Side-chain changes at an antibody interface with a cupin protein

The target was a cupin type-2 domain-containing protein from Bacteroidota: MNILENITFSTEKPNVLYLRKNEKVKYFAIALGKNAVLKKHTAPVVSTLVVLKGEINFILDGKVHHLKPFDVFEIPLDIEHEVHGLFDENLFTVNQEF

The starting antibody Fv, numbered sequentially along its heavy (H:) and light (L:) chains, was: VH: QVQLQESGPGLVKPSETLSLTCTVSGFSISKYRLHWVRQAPGKGLEWLGVIFPSGRTSYNTPFTSRLTISVDTSKNQFSLKLSSVTAADTAVYYCARSPPTGFDHWGQGTLVTVSS VL: EIVLTQSPDFQSVTPKEKVTITCRASQSVLFRLHWYQQKPDQSPKLLIKHADILESGIPSRFSGSGSGTDFTLTINSLEAEDAATYYCQQEFSSPWTFGQGTKLEIK

Backbone model:
């Protein structure tokens, strides 16, 4: 399966593609179009984010982290964050172990 | 073995503070998110707020000025205080816990009536 | 705030029939959607977590599906004890809101 062939970039909303989902693992890709926002929320477990395409601003507890392709970022548990897509096509994966 | 039990007065006068305690057993209270949810007679579930393991709290918007949730780890208890109550606060009050995935254990609920 | 709208509000059902309840979120909640069952005079009981994962001890006639904004709870071959009110709930963003509920009654 190719992630780019199976996901849509929208300026209006994030789109999600599951790569692996079971009771112990949630591994998924998120696509954001230009200026699209994955709105403020919290992660239920410590999570690993990897940028694959485009660039994003990851806003964590009011601080901006500018992430570029192949940057790896650890998302802390229960801290509010949001993600803004900067390019026309922005793609990152998130891995969560439960 | 996981259990939660609400306790407190069943009748509270208008303008006073509603105070409830949830006593837990079978798990470490410091490891879970702890919630209060209420249900007015004949109505749906209304989430009130949570206290996180860190001690942070988050409250539903209508309650931010009136609600306090706190924890006492030495007693395996967490509590709710809702100030300036009116008849609209009459409901069954539930405590619940959440692991990362949903509210998996709930108390039995306790009816609180706000009346003169 | 994320509003969850369930459909239908009420349904009268016959045992052994298939029942479908929907939940629509006002914004994407990804997979962070749970389903609860509440019988009269009882506390809610978790049925389905993260849209489609069955909670331990829940009968396999219950299943969930969906992601993003549109979610479905399905009861295959309804049993009499399934008469209850069903709530969806999102755990994506605080406040962690519930749907208005769907009441199932037995014909």
């Amino acid at each position: 399966m190719n992630i780019l062939e199976n996901i849509t970039f929208s300026t209006e909303k994030p789109n999600v593609l599951y790569l692996r989902k079971n009771e112990k693992v949630k591994y998924f890709a998120i696509a954001l179009g230009k200026n699209a926002v994955l709105k403020k929320h919290t992660a239920p477990v410590v999570s690993t984010l990897v940028v694959l395409k485009g660039e994003i601003n990851f806003i964590l507890d009011g601080k901006v982290h500018h992430l570029k392709p192949f940057d790896v970022f650890e998302i802390p548990l229960d801290i509010e964050h949001e993600v803004h897509g900067l390019f026309d096509e922005n793609l990152f994966t998130v891995n969560q172990e439960f | 073995q996981v259990q939660l039990q609400e306790s407190g007065p069943g009748l509270v006068k208008p303008s006073e503070t509603l105070s409830l305690t949830c006593t837990v057993s079978g798990f470490s209270i410091s490891k879970y998110r702890l919630h209060w949810v209420r249900q007015a007679p004949g109505k749906g579930l209304e989430w009130l707020g949570v206290i996180f393991p860190s001690g942070r709290t988050s409250y539903n918007t209508p309650f931010t000025s009136r609600l306090t949730i706190s924890v006492d780890t030495s007693k395996n208890q967490f509590s709710l205080k809702l100030s300036s109550v009116t008849a609209a606060d009459t409901a069954v009050y539930y405590c619940a816990r959440s692991p990362p995935t949903g509210f998996d254990h709930w108390g039995q609920g306790t009816l609180v009536t706000v009346s003169s | 705030e994320i509003v969850l709208t369930q459909s239908p509000d009420f349904q009268s059902v016959t045992p052994k029939e298939k029942v479908t309840i929907t939940c629509r979120a006002s914004q994407s909640v990804l997979f962070r959607l749970h389903w609860y069952q509440q019988k009269p005079d009882q506390s809610p009981k978790l049925l389905i977590k993260h849209a489609d994962i069955l909670e331990s001890g829940i009968p396999s006639r219950f299943s969930g599906s969906g992601s993003g904004t549109d979610f479905t709870l399905t009861i295959n071959s309804l049993e009499a004890e399934d008469a209850a009110t069903y709530y969806c709930q999102q755990e994506f963003s605080s406040p962690w809101t519930f749907g208005q509920g769907t009441k199932l009654e037995i014909k």

All structures and binding outcomes here were predicted by computer from a modelled interface, and none was measured.

Swapped into the starting sequence, H:R33L and L:D52S greatly impaired predicted binding. H:Arg33 had hydrogen-bonded to the backbone of target Pro44 and formed a salt bridge with target Asp78, while L:Asp52 had paired with target Lys21. The variant could not be placed reliably, perhaps because both charge pairs were removed. The start remained the parent sequence.

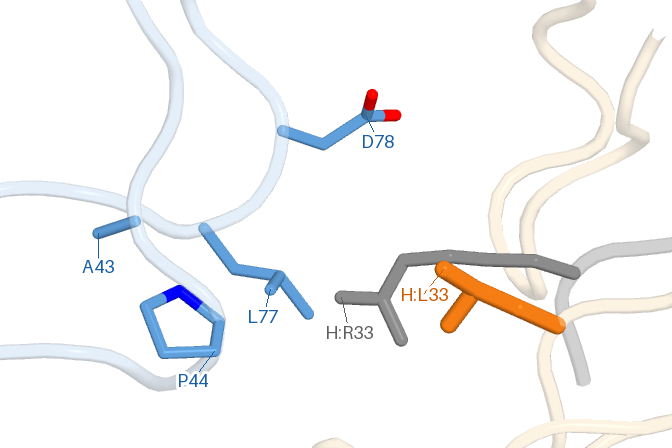
H:R33L near target Pro44 and Asp78, with the old side chain gray, the new one orange and target residues blue. Only one of the repeated predictions is pictured each time, with dashes for its possible hydrogen bonds; the discussion ignores those that don't recur across predictions.

It seemed that L:I53F and L:S94R left predicted affinity higher. In CDR-L2, the broader phenylalanine rested against target Asn22 and Glu23, which isoleucine had only grazed. L:Arg94 brushed target Thr42, Asp78 and Glu80, an acidic neighbourhood that plausibly suited its charge, and L:Phe92 gained a backbone hydrogen bond with target Thr42. Both changes were carried forward.

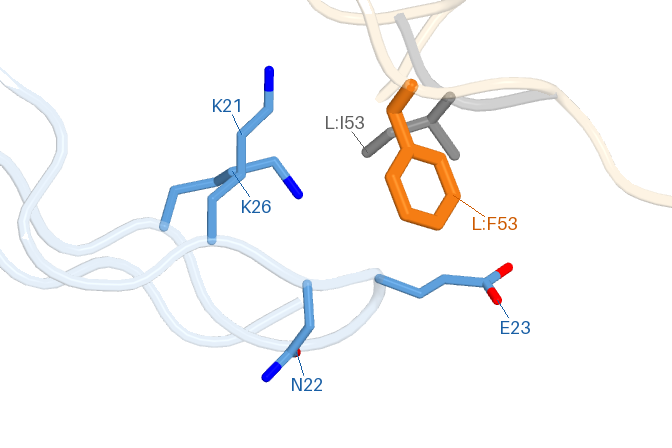
L:I53F beside target Asn22, Glu23 and Lys26.

Following L:F53I and L:F92Y, the modelled complex showed greatly impaired binding, and neither was kept. Restoring isoleucine loosened the contact with target Asn22 and Glu23. L:Tyr92 added hydrogen bonds to target His41 and the Lys39 backbone but lost phenylalanine's contact with target Leu38. The new polar bonds apparently did not repay the lost packing.

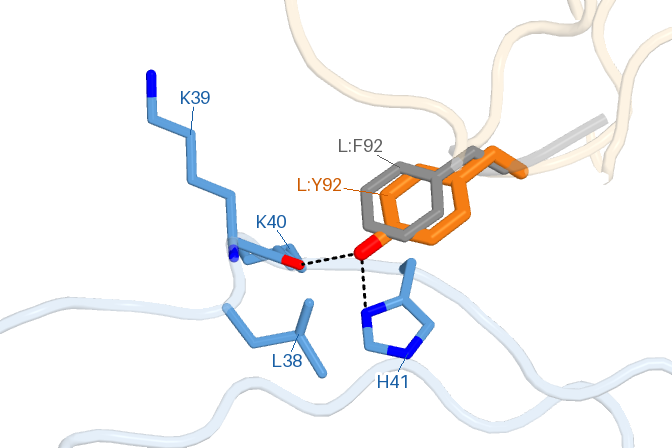
L:F92Y beside target Leu38, Lys39 and His41.

L:R32N with L:D52Q made a worse predicted binder, so the parent sequence stood. L:Arg32 had hydrogen-bonded to the backbone of target Thr42 and lain against Pro44; the shorter asparagine held neither. L:Gln52 still reached target Lys21, but with a neutral hydrogen bond in place of a salt bridge. Either loss could have mattered.

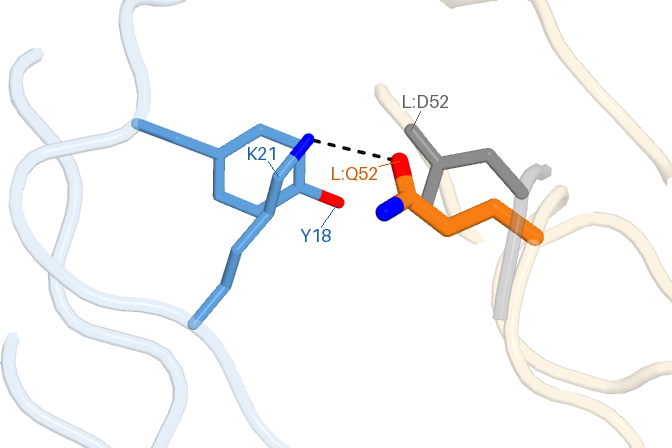
L:D52Q near target Tyr18 and Lys21.

The pair L:F31K and L:F92H seemed to hurt predicted binding badly and was dropped. L:Phe31 had covered Val16, Tyr18 and Phe28 on the target's strands, and L:Phe92 had met target Leu38 and His41. No dependable binding arrangement emerged, possibly because charged or polar side chains suited these largely hydrophobic surfaces poorly.

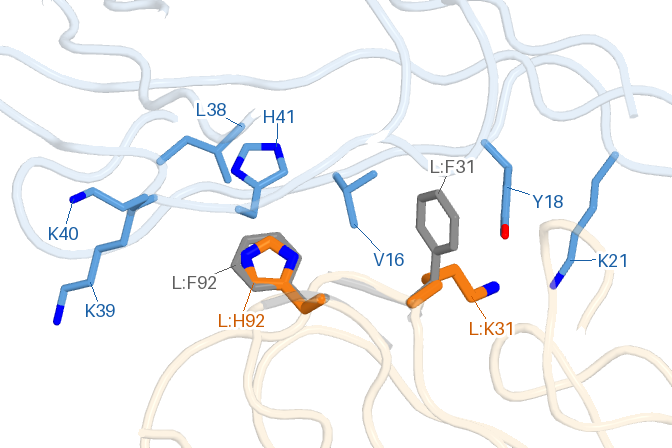
L:F31K and L:F92H, overlaid on the parent's pose, near target Val16, Tyr18, Leu38 and His41.

Once H:R33Y and L:D52E were in the sequence, predicted affinity was higher. H:Tyr33 traded arginine's contacts for a hydrogen bond and packing with target Asp78. The longer L:Glu52 kept the salt bridge to target Lys21 and also lay against it. Target Tyr18 gained hydrogen bonds with L:Ser67 and the L:Phe31 backbone, although L:Leu30 left target Val16 and Leu38. Both changes entered the parent sequence, their separate contributions unknown.

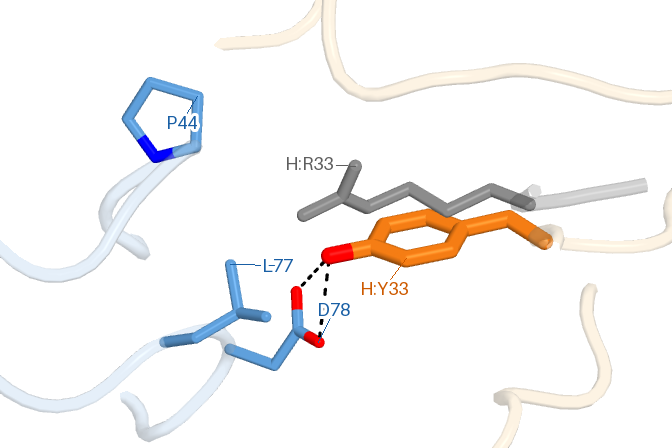
H:R33Y near target Pro44, Leu77 and Asp78.

Introduced into that parent sequence, H:T101L and L:R32D sharply weakened computed binding and were discarded. H:Leu101 touched target Phe98 as threonine had, whereas L:Asp32 lost arginine's hold on target Thr42 and Pro44. Neighbouring L:Phe31 also lost contacts. A short carboxylate cannot donate hydrogen bonds as arginine does, which made L:R32D the likelier cause.

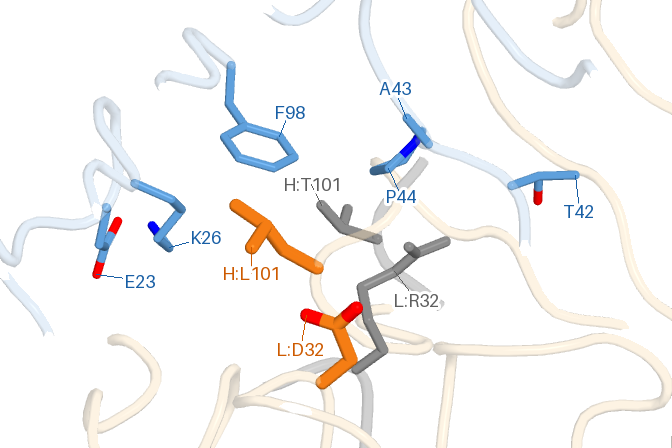
L:R32D and H:T101L near target Thr42, Pro44 and Phe98.

It appeared that L:L30K and L:R94K left expected affinity much lower, and the parent sequence stayed. L:Leu30 had leaned on target Phe28, while L:Arg94 had made only glancing contacts. The variant's position on the target was uncertain. Putting a charge beside a hydrophobic patch looked more disruptive than exchanging basic residues, but the changes were not separated.

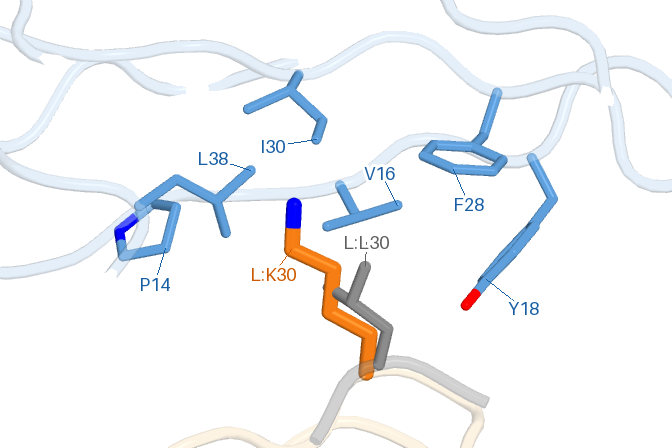
L:L30K, overlaid on the parent's pose, near target Val16, Tyr18 and Phe28.

After L:R32S and L:F92Y, the complex showed far poorer predicted binding, and neither was retained. L:Ser32 made no lasting contact, giving up target Thr42 and Pro44. L:Tyr92 again hydrogen-bonded to target Lys39 and His41, but its backbone bond to Thr42 was gone. Losing these links to the same target loop may have outweighed the additions.

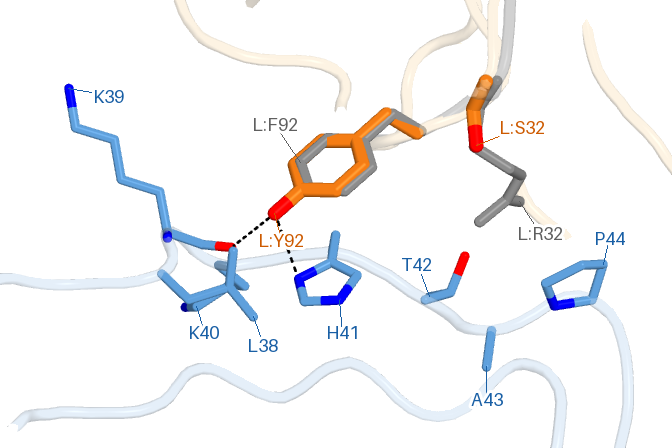
L:F92Y and L:R32S along target residues Leu38 to Pro44.

H:Y33R with L:F92W gave a better predicted binder and the next parent sequence. H:Arg33 recovered its salt bridge to target Asp78 and its bond to the Pro44 backbone. L:Trp92 kept the contacts with target His41 and Thr42 and also reached Leu38, presumably helped by its larger ring. L:Arg94 gained a hydrogen bond to the backbone of target Asp78.

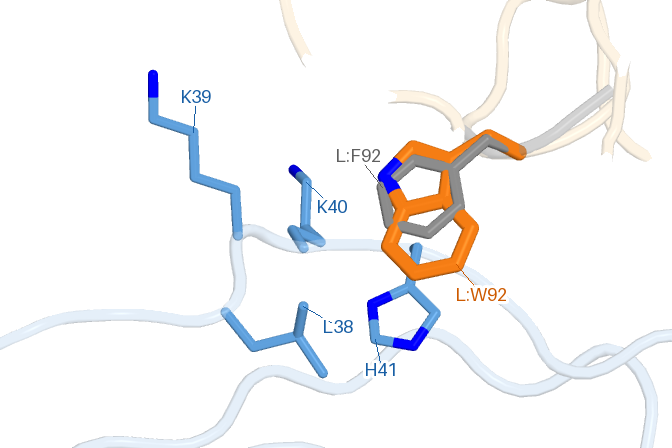
L:F92W beside target Leu38 and His41.

Together, H:F52L and L:W92F seemed to matter little for predicted binding, and the parent sequence was unchanged. H:Leu52 sat against target Asp78 as phenylalanine had. L:Phe92 lost target Leu38, and L:Leu30 lost target Val16 and Phe28. The contacts did not explain why these losses carried no clear cost.

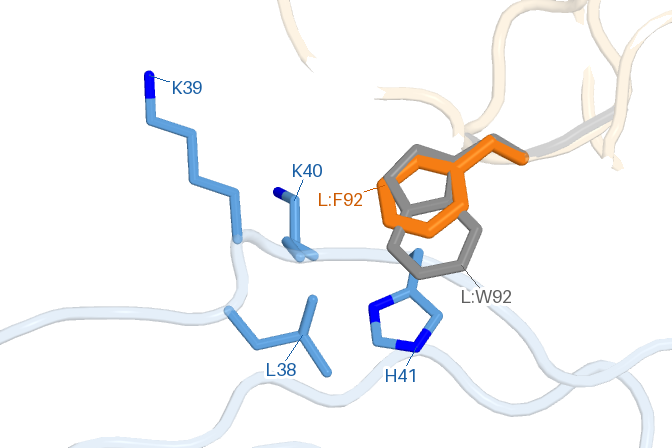
L:W92F beside target Leu38 and His41.

With H:R56Y and L:F53V in place, computed affinity was far lower, and both were set aside. H:Arg56 had only skimmed target Asp78 and Ile79, whereas L:Phe53 had spanned target Lys21, Asn22 and Glu23. The model found no convincing placement. Valine was probably too small to cover that stretch, though the tyrosine may also have interfered.

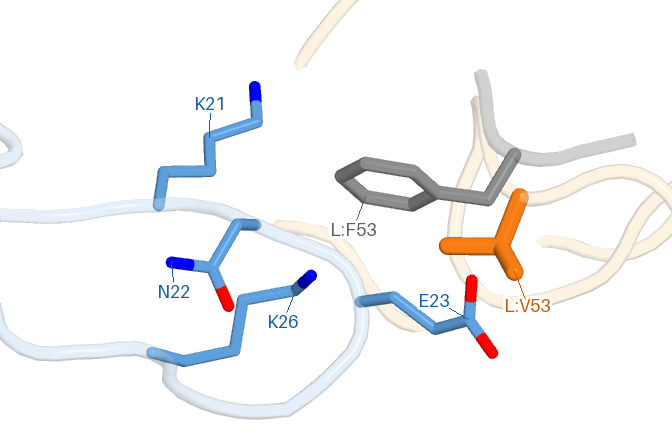
L:F53V beside target Lys21, Asn22 and Glu23.

Placed in the parent sequence, H:F52W and L:F53W severely impaired modelled binding and were not kept. H:Phe52 had rested on target Asp78, and L:Phe53 on target Lys21 to Glu23. With tryptophans there, no trustworthy complex was obtained, suggesting that at least one site could not accommodate the larger ring.

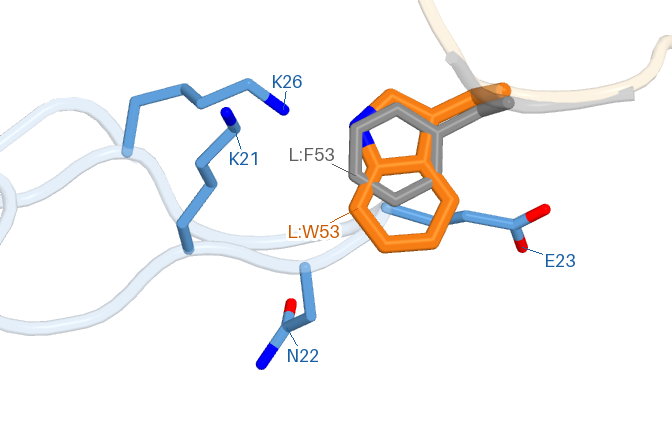
L:F53W beside target Lys21, Asn22 and Glu23.

L:R32L and L:R94S appeared to leave predicted affinity lower, so both arginines stayed. L:Leu32 preserved the contact with target Pro44, but its nonpolar side chain could not hydrogen-bond to Thr42. L:Ser94 lost the bond to the backbone of target Asp78. Packing alone seemed an incomplete substitute for long hydrogen-bond donors.

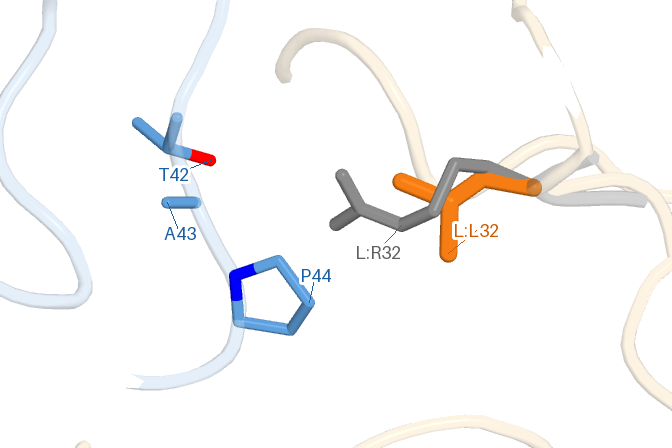
L:R32L beside target Thr42, Ala43 and Pro44.

Following H:F52L and L:L30M, the complex showed improved predicted binding, and both were carried forward. H:Leu52 still met target Asp78, and L:Met30 met target Val16 and Phe28 as leucine had. Elsewhere, H:Arg56 gained a salt bridge to target Asp61 and H:Arg33 settled against target Asp78, while L:Phe31 left target Phe28. The benefit may therefore have come indirectly, through adjustments in neighbouring residues.

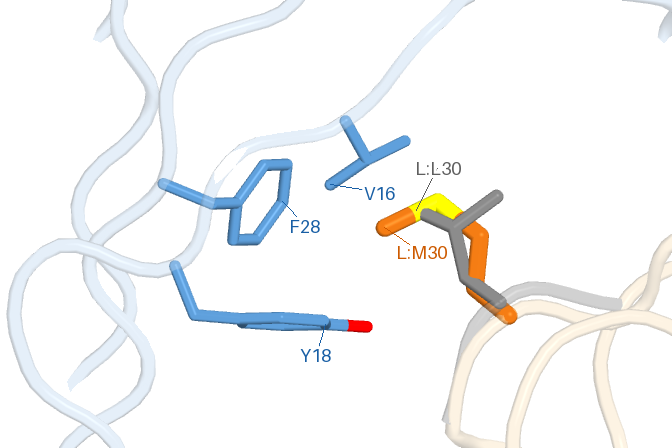
L:L30M near target Val16, Tyr18 and Phe28.

L:M30W with L:E52W produced a far worse predicted binder, and neither was adopted. L:Trp30 extended methionine's footprint to target Pro14, Ile30 and Leu38, while L:Trp52 lay against target Lys21 without a salt bridge. The lost charge pair or the added bulk may have outweighed the broader contact.

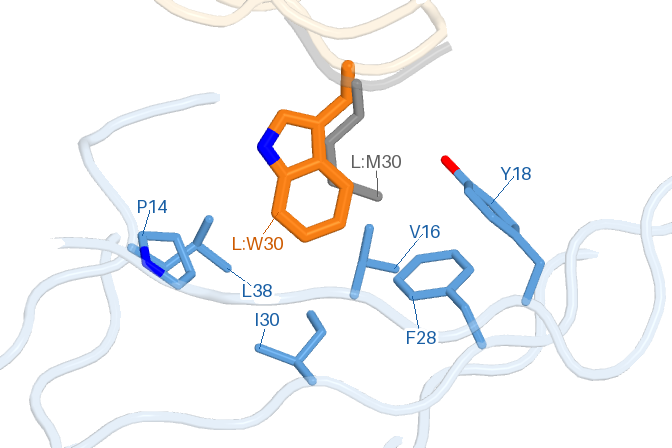
L:M30W among target Pro14, Val16, Phe28, Ile30 and Leu38.

The best design overall carried H:F52L, L:L30M, L:D52E, L:I53F, L:F92W and L:S94R. Its interface was modelled with confidence, and it was predicted to bind far better than the start: VH: QVQLQESGPGLVKPSETLSLTCTVSGFSISKYRLHWVRQAPGKGLEWLGVILPSGRTSYNTPFTSRLTISVDTSKNQFSLKLSSVTAADTAVYYCARSPPTGFDHWGQGTLVTVSS VL: EIVLTQSPDFQSVTPKEKVTITCRASQSVMFRLHWYQQKPDQSPKLLIKHAEFLESGIPSRFSGSGSGTDFTLTINSLEAEDAATYYCQQEWSRPWTFGQGTKLEIK

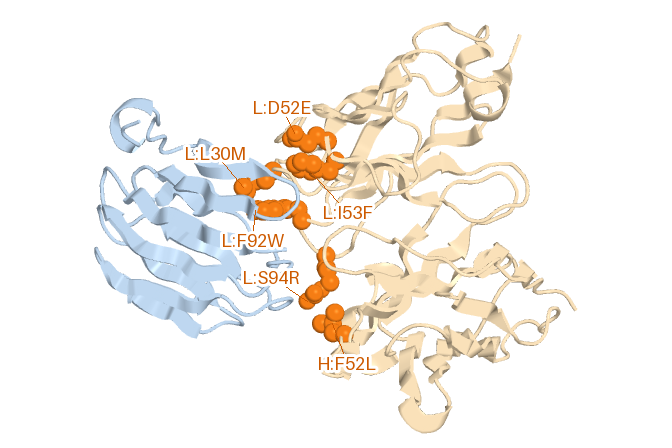
The whole final complex, with the target pale blue, the binder pale orange and side chains that differ from the start as orange spheres.

The predictions favored a binder that gripped the target's Lys40 to Pro44 loop through both backbone bonds and packing. Arginine suited L:32, and tryptophan or phenylalanine suited L:92, supported by L:Ser93. Around target Asp78, they favored arginine or tyrosine at H:33, leucine or phenylalanine at H:52 and arginine at L:94, with H:Arg56 reaching target Asp61. The untested H:Pro100 covered target Pro44, Val45 and Phe98.

Over the target's strands, the predictions favored methionine or leucine at L:30 and phenylalanine at L:31. Target Lys21 was best matched by an acidic residue at L:52, and target Asn22 and Glu23 by phenylalanine at L:53, with L:Lys49 supplying a salt bridge to Glu23.

The predictions argued against replacing L:Arg32, removing the charge at L:52, and placing lysine at L:30 or L:31, tyrosine at L:92, or a smaller or larger residue at L:53. Because every variant carried paired changes, these preferences for individual positions remained inferences.